Side-chain swaps in a minibinder against a Maribacter VOC domain-containing protein

The target is a VOC domain-containing protein from Maribacter: MIAWFEIPVADMERAQKFYKSILDVSITVNNFGEFVMGLFPDKQTVGQANGALVLHEQFVPSLTDGFLVYLACEDAAKVLDKVEKAGGQIIQPKTEIGEGHGFMGILKDTEGNRIAVHSNS

The starting design is a 77-residue minibinder: SNMKLMALFGLLLFAAFKMGDKEAMRKVRAGMERPEPETLRELIEEMLKKVKSPRNRKFLEQLMRAFEKYVEAERNN

The two are predicted to dock like this:
Amino acid sequence: MIAWFEIPVADMERAQKFYKSILDVSITVNNFGEFVMGLFPDKQTVGQANGALVLHEQFVPSLTDGFLVYLACEDAAKVLDKVEKAGGQIIQPKTEIGEGHGFMGILKDTEGNRIAVHSNS
Amino acid sequence: SNMKLMALFGLLLFAAFKMGDKEAMRKVRAGMERPEPETLRELIEEMLKKVKSPRNRKFLEQLMRAFEKYVEAERNN
């Protein structure tokens, strides 16, 4: 199943820096007319996702009104351990989901969004 | 690139979601399995024909402009 996610941002440079820091990924910023989008590299990992940071008037960062985006990662703890230093907040630390279903955690990014991370170990 | 085309499909999926149009969401997701520019154009045009909200129409018009820029850029590669 192919998943696409969108993370609304108010400040593209600030958000790009945050996600590069916690995920160790290269985010490419592109202008699509009235949309500015920071593209996440897709799919070299289990639970792959393609997605983008979106700067546009109809994409409003929110802790409570948006989708809960799950970002796949190698180890949820490694991501969450970087969050506060990068300017975010840990909402839920690394937590086992259930038998064999891996781990998750929840962060608040620099834009005010609630974001989940998921790892198999 | 395929990544840029996927981003445009993603924006269209968001528009379908805002319109509450489950059939449009299904069509957009199907297009994302084999992304082609003509499929995206056709879906944007289809949704523009039925959109009721001025806010959603504006979004779709902006998306069509973004698509046209994408096509222009790909032609110059």
């Amino acid at each position: 199943m192919i998943a696409w996610f969108e993370i609304p941002v108010a400040d593209m440079e600030r958000a790009q820096k945050f996600y590069k820091s916690i995920l160790d990924v290269s985010i490419t910023v592109n202008n699509f007319g009235e949309f500015v989008m920071g593209l996440f590299p897709d799919k070299q990992t289990v639970g792959q996702a393609n997605g983008a940071l979106v700067l546009h008037e109809q994409f409003v960062p929110s802790l409570t009104d948006g989708f809960l985006v799950y970002l796949a990662c190698e180890d949820a703890a490694k991501v969450l351990d970087k969050v506060e230093k990068a300017g975010g907040q840990i909402i839920q630390p690394k937590t086992e989901i259930g038998e064999g279903h891996g781990f998750m955690g929840i962060l608040k990014d620099t834009e005010g969004n609630r974001i989940a991370v998921h790892s198999n170990s | 690139s395929n990544m840029k085309l996927m981003a445009l499909f993603g924006l269209l999926l968001f528009a379908a979601f805002k319109m509450g149009d489950k059939e449009a969401m299904r069509k957009v997701r199907a297009g994302m399995e084999r992304p082609e520019p003509e499929t995206l154009r056709e879906l944007i045009e289809e949704m523009l024909k039925k959109v009721k909200s001025p806010r959603n129409r504006k979004f779709l018009e902006q998306l069509m402009r973004a698509f046209e820029k994408y096509v222009e850029a790909e032609r110059n590669n």

Every structure and binding effect described here is computed, and none has been measured.

1. We begin with K69I in the binder's fourth helix, where Lys69 rests against target Gly33. The model suggests that this swap leaves affinity about where it was. Ile69 lies against target Phe32 instead, apparently an even trade, and the starting design remains the parent, the best design so far.

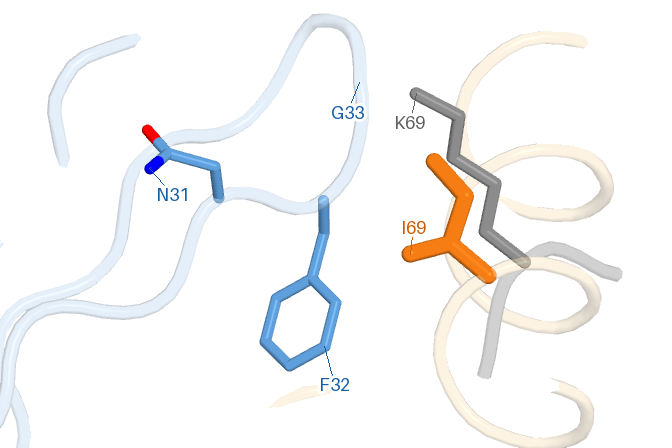
K69I is shown with the old side chain in gray, the new one in orange, and target Asn31, Phe32 and Gly33 in blue. Only one of the repeated predictions is pictured each time, with dashes for its possible hydrogen bonds; only those that persist from model to model count as bonds in the text.

2. Next, E33R reverses a charge in the binder's second helix, where Glu33 leans on target Ile2. Assuming the binder acquires it, the complex is expected to be less stable. Arg33 finds no lasting partner on the target, so losing the Ile2 contact may contribute.

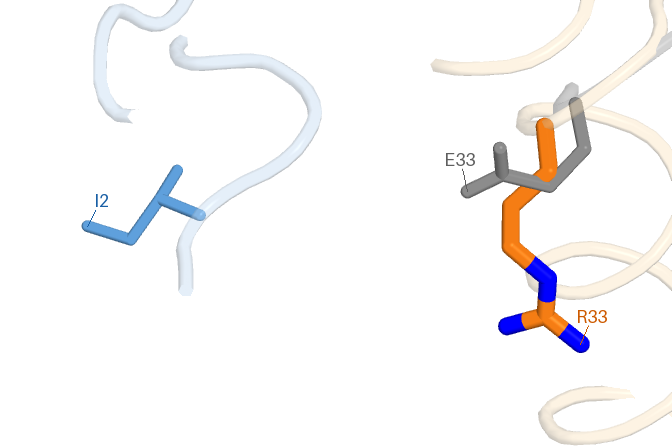
E33R is shown beside target Ile2.

3. This round combines G10L, E33D and A66R. Binder Gly10 grazes target Trp4 and Glu6, Glu33 meets target Ile2, and Ala66 sits against target Phe32 and Phe35. This form is predicted to perform far worse than the parent, and it cannot be placed reliably on the target. Large side chains may crowd the two small sites, but we cannot blame any one swap.

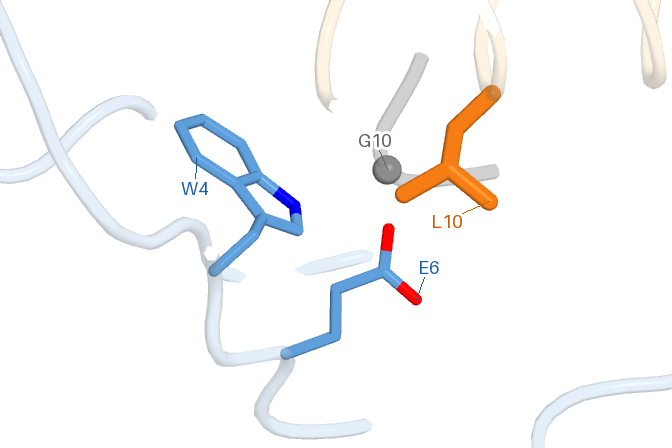
G10L is shown with target Trp4 and Glu6.

4. We return to binder Lys69, still against target Gly33, with K69H. With this swap, the modelled association seems to deteriorate. His69 only skims Gly33. It probably gives up most of the lysine's contact without the compensation that isoleucine finds at target Phe32.

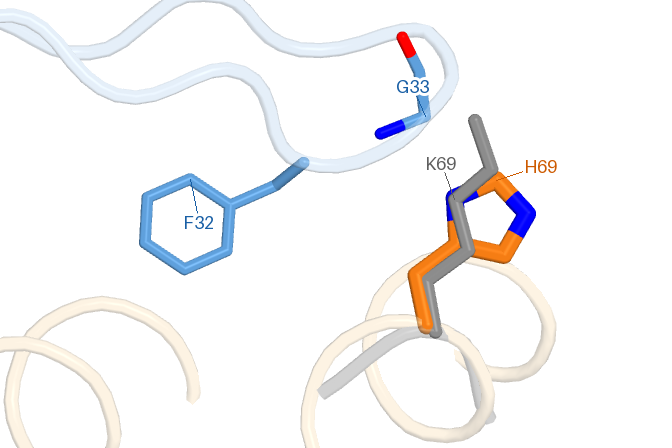
K69H is shown near target Phe32 and Gly33.

5. Now K4Q, F14H and Y70L arrive together. In the binder's first helix, Lys4 touches target Phe32 and Phe14 touches target Phe59, while Tyr70 in the fourth has no lasting target contact. When these swaps are introduced, the predicted complex is tighter, and this becomes the parent. Gln4 keeps Phe32 and adds packing and a hydrogen bond with target Asn30. His14 stays against target Phe59 and hydrogen-bonds to target Glu6, while Leu70 makes no regular contact. Adding polar bonds while keeping the aromatic contacts is a plausible reason, though no swap is tested alone.

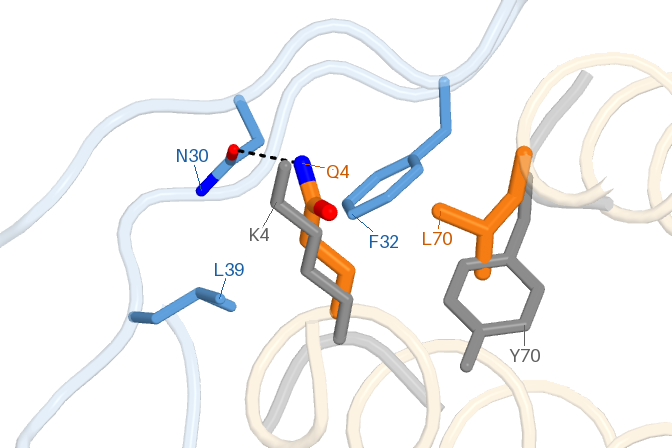
K4Q and Y70L are shown with target Asn30, Phe32 and Leu39.

6. L13R changes a leucine in the binder's first helix that does not consistently reach the target. The model suggests that affinity ends up higher than before, and we carry the swap forward. Arg13 lies against target Trp4 and hydrogen-bonds to its backbone, probably because arginine has the reach and the donor groups that leucine lacks. Target Gln58 also changes hydrogen-bond partners, gaining binder His14 and losing binder Lys18 and Arg55.

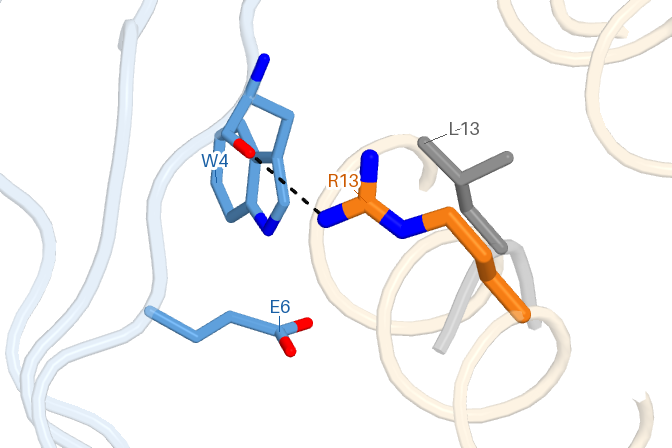
L13R is shown with target Trp4 and Glu6.

7. R29L replaces an arginine in the binder's second helix that has no regular target partner. With this swap in place, the complex is expected to be less stable. Leu29 reaches target Ile2, but binder Met6 and Glu33 both lose touch with that residue. The new contact seems to displace existing ones.

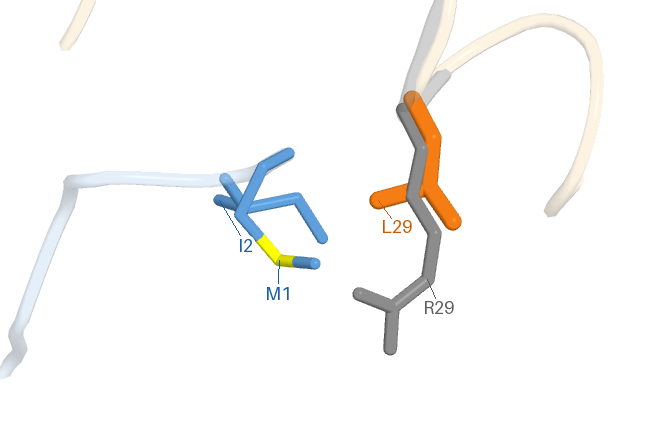
R29L is shown beside target Met1 and Ile2.

8. Here we have N2R, R13L and E42Q. Binder Asn2 and Glu42 make no sustained target contact, while Arg13 holds target Trp4. In the prediction, this form performs worse than the parent. Arg2 only brushes target Val46, Gly47 and Gln48, and neither Leu13 nor Gln42 engages the target. Binder His14 moves its hydrogen bond from target Gln58 back to Glu6. Since round 6 isolates the opposite change, losing Arg13 is the likeliest cause.

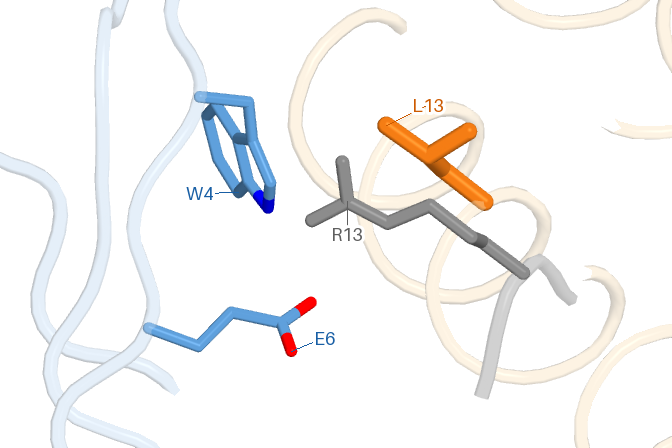
R13L is shown with target Trp4 and Glu6.

9. The next swaps are H14K, R55Y and A66L. Binder His14 bonds to target Gln58 and touches target Phe59, Arg55 lies along that same glutamine, and Ala66 meets target Phe32. With these changes, the computed association seems to deteriorate sharply, and no dependable binding arrangement emerges. As in round 3, Ala66 grows, which hints at limited room, but other swaps accompany it both times.

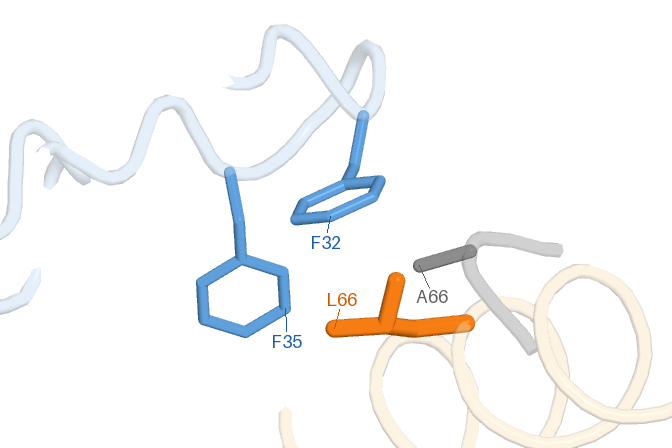
A66L is shown with target Phe32 and Phe35.

10. L8K, L63K and R65K each introduce a lysine. Binder Leu8 rests on target Phe32, while Leu63 and Arg65 lightly touch target Phe35 and Glu34, respectively. When the lysines go in, the predicted complex is far weaker, and its geometry is uncertain. Putting charges where leucines face aromatic rings is a likely cost, though the effects cannot be separated.

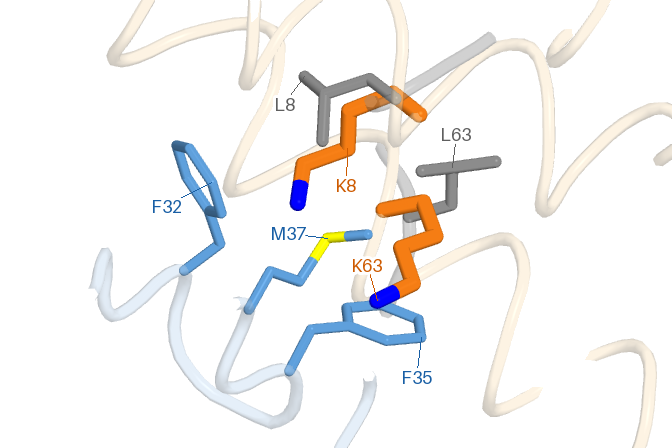
L8K and L63K are laid onto the parent's pose, beside target Phe32, Phe35 and Met37.

11. Consider L11Q, M32Q and K69E. Binder Leu11 nestles among target Phe35, Met37 and Phe59, Met32 contacts target Trp4, and Lys69 grazes target Gly33. The model suggests that these swaps leave affinity far lower, with no trustworthy placement of the binder. Making two hydrophobic contacts polar could explain this, since burying an amide without hydrogen-bond partners is costly.

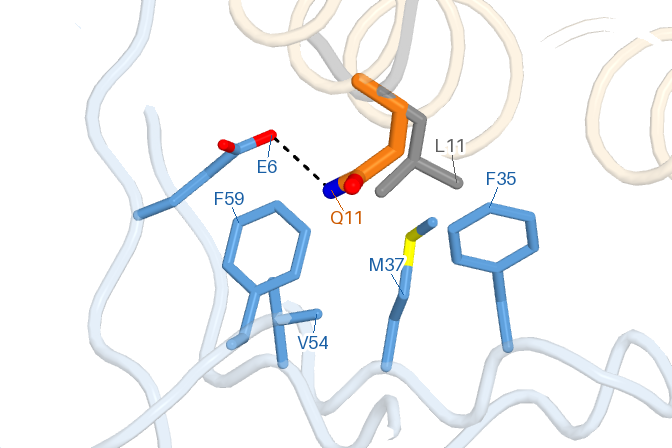
L11Q is shown among target Glu6, Phe35, Met37, Val54 and Phe59.

12. L11I changes that same leucine, this time alongside K18N and Q62Y. Binder Lys18 just reaches target Gln58, while Gln62 lies against target Glu34 and Phe35 and hydrogen-bonds to target His56. Assuming the binder acquires all three, the complex is expected to be much less stable. The new contacts are too uncertain to read. Isoleucine's branching may fit poorly, or tyrosine may be too bulky to stand in for Gln62.

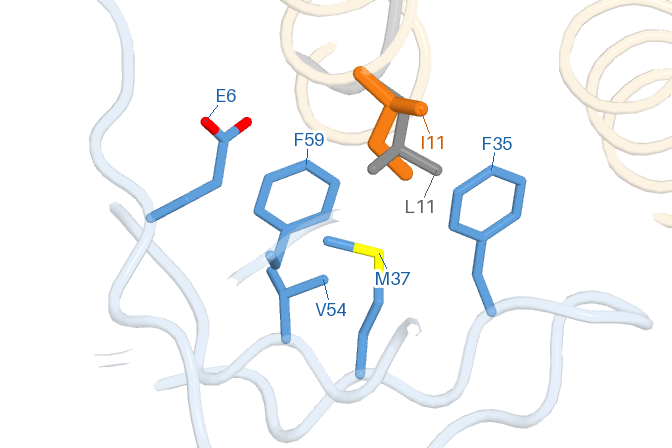
L11I is shown among target Glu6, Phe35, Met37, Val54 and Phe59.

13. G10A adds a methyl group where binder Gly10 skims target Trp4 and Glu6. This form is predicted to perform on a par with the parent, which we keep. Ala10 settles against Trp4, but binder Arg13 and Met32 stop packing there. Elsewhere, binder Lys69 and Leu70 gain target Phe32, and His14 loses its bond to target Gln58. The gains and losses appear to cancel.

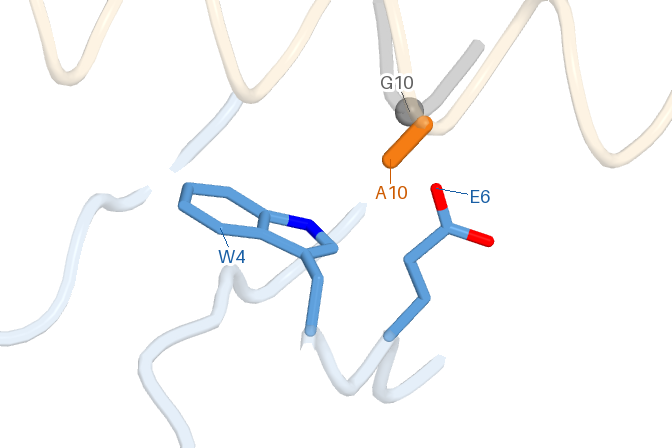
G10A is shown with target Trp4 and Glu6.

14. L63R alters the binder's fourth helix, where Leu63 has only a glancing contact with target Phe35. With this swap, the modelled association seems to deteriorate greatly. Arg63 merely brushes target Phe35 and Phe59, and the whole binder shifts. Its Arg13 loses packing with target Trp4, and its His14 loses the bond to target Gln58. A charge beside these rings probably disturbs how the binder sits.

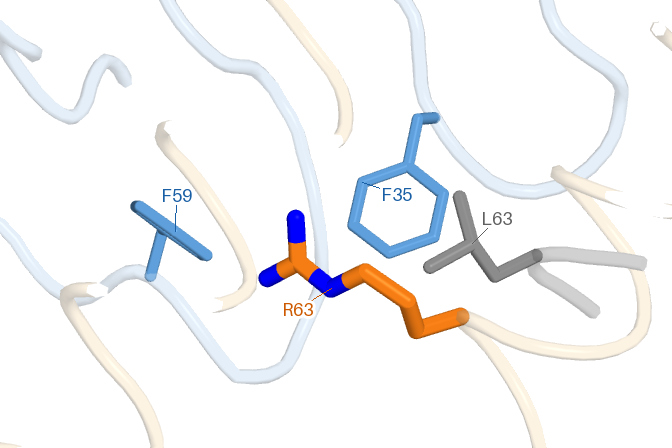
L63R is shown near target Phe35 and Phe59.

15. R55Q, K58M and F59W all fall in that same helix. Binder Arg55 touches target Gln58, Lys58 forms a salt bridge with target Glu57, and the binder's Phe59 fits against target Phe35, His56, Gln58 and Phe59. When these swaps are introduced, the computed complex is far weaker. Trp59 keeps the same neighbors, Gln55 makes a backbone hydrogen bond with target Gln58, and Met58 rests on that glutamine. However, the salt bridge is gone, and binder Met6, Leu11 and Arg13 lose packing with target Ile2, Phe59 and Trp4, respectively. Both the missing charge and the larger ring may matter.

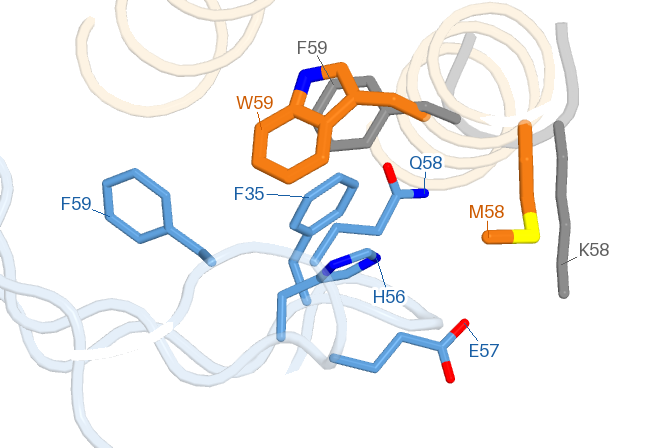
F59W and K58M are shown with target Phe35, His56, Glu57, Gln58 and Phe59.

16. K69I comes up again, now in a parent carrying K4Q, L13R, F14H and Y70L, whose Lys69 scarcely reaches target Gly33. The model suggests that affinity is higher than before, and this becomes the parent. Binder Ile69 and Leu70 both engage target Phe32, although Met6 and Glu33 let go of target Ile2. Why does this differ from round 1? Perhaps the lysine now has less contact to lose, and Leu70 can join the isoleucine in covering the ring.

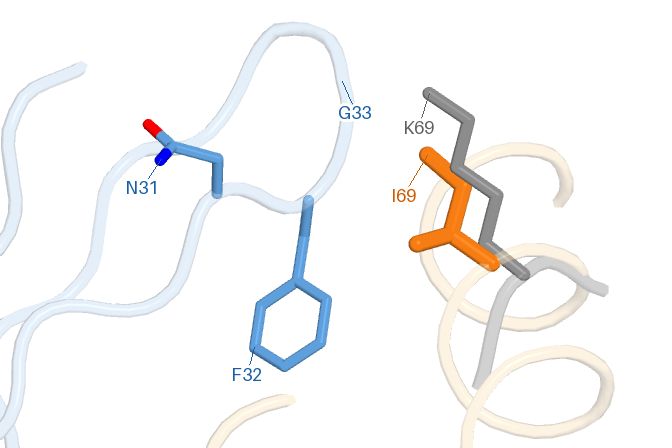
K69I is shown with target Asn31, Phe32 and Gly33.

17. L63M revisits binder Leu63, at the edge of target Phe35. Assuming the binder acquires it, the complex is expected to be about as stable as before, so the parent stays. Met63 makes fuller contact with Phe35. A flexible, nonpolar side chain seems to be tolerated here, but the extra contact brings no clear benefit.

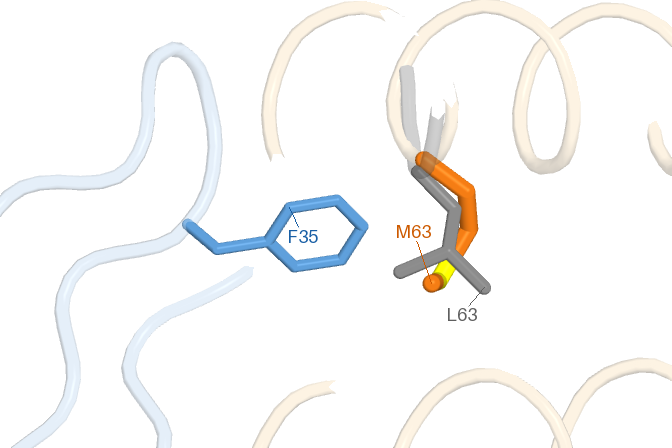
L63M is shown beside target Phe35.

18. A7V enlarges binder Ala7, which sits in the first helix against target Trp4 and Met37. This form is predicted to perform far worse than the parent. Val7 keeps both contacts and adds target Leu39, but binder Gln4 and Leu8 lose packing with target Asn30 and Phe32, respectively. Target Gln58 also trades its bond with binder His14 for bonds with Lys18 and Arg55. The branched side chain probably wedges the helix out of its close fit.

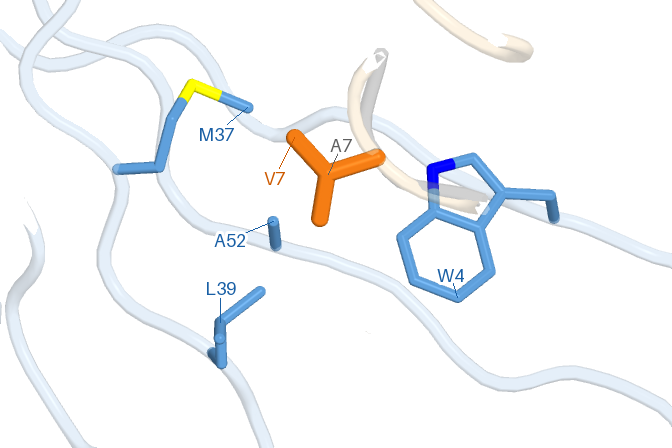
A7V is shown among target Trp4, Met37, Leu39 and Ala52.

19. L63Y puts an aromatic ring where binder Leu63 brushes target Phe35. With this swap, the predicted association seems to deteriorate. Tyr63 rests on Phe35 and hydrogen-bonds to target Gln58, and binder Leu11 gains target Val54. However, binder Phe59 loses target Phe35, and Gln4 loses target Asn30. Unlike methionine, the rigid ring may make its contacts at its neighbors' expense.

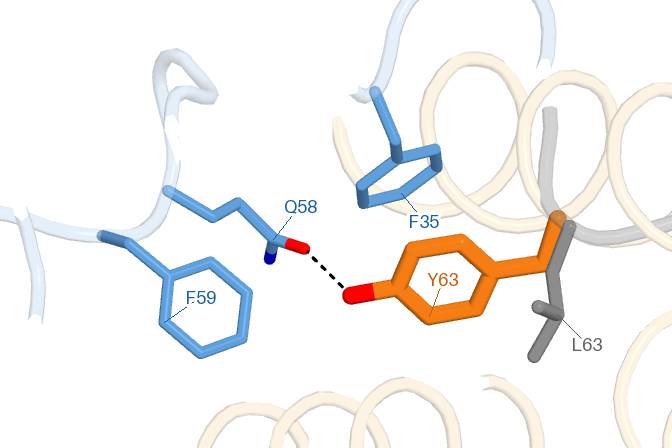
L63Y is shown with target Phe35, Gln58 and Phe59.

The best design overall comes from round 16 and carries K4Q, L13R, F14H, K69I and Y70L. It is predicted to bind far better than the starting design, and its interface is modelled with confidence. Its sequence is: SNMQLMALFGLLRHAAFKMGDKEAMRKVRAGMERPEPETLRELIEEMLKKVKSPRNRKFLEQLMRAFEILVEAERNN

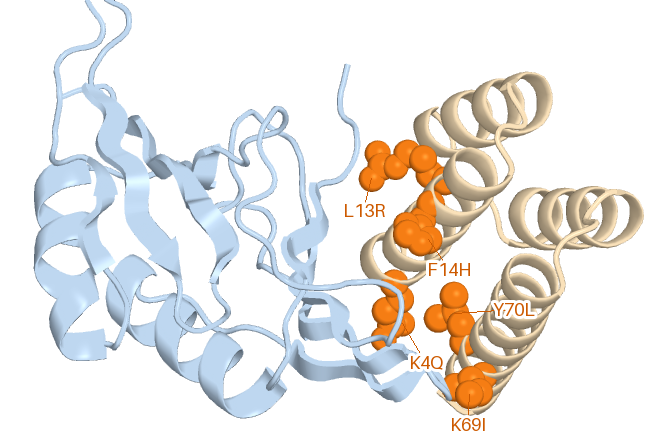
The whole final complex is shown with the target in pale blue, the binder in pale orange, and side chains that differ from the start as orange spheres.

So what does this target want? The predictions favor a binder whose first and fourth helices cover the hydrophobic surface formed by target Trp4, Phe32, Phe35, Met37 and Phe59. On the binder, that means a small Ala7, an uncharged leucine or methionine at 63, and aliphatic Leu8, Ile69 and Leu70 around target Phe32. Binder Leu11, Met32, Phe59 and the small Ala66 also appear worth keeping, although they are only changed in combinations.

Around that surface, the predictions favor well-placed polar groups. The clearest case is binder Arg13, which in the final model bonds to the backbone of target Trp4 and forms a salt bridge with target Glu6. With less direct evidence, binder Gln4, His14 and Gln62 meet target Asn30, Gln58 and His56, respectively, while binder Lys58 and Arg65 pair with target Glu57 and Glu34.

The predictions disfavor extra bulk at binder position 7, arginine or tyrosine at 63, and probably any charged or polar replacement in the middle of the hydrophobic face. They also caution against judging a swap by its own new contacts, because its neighbors may lose more than it gains.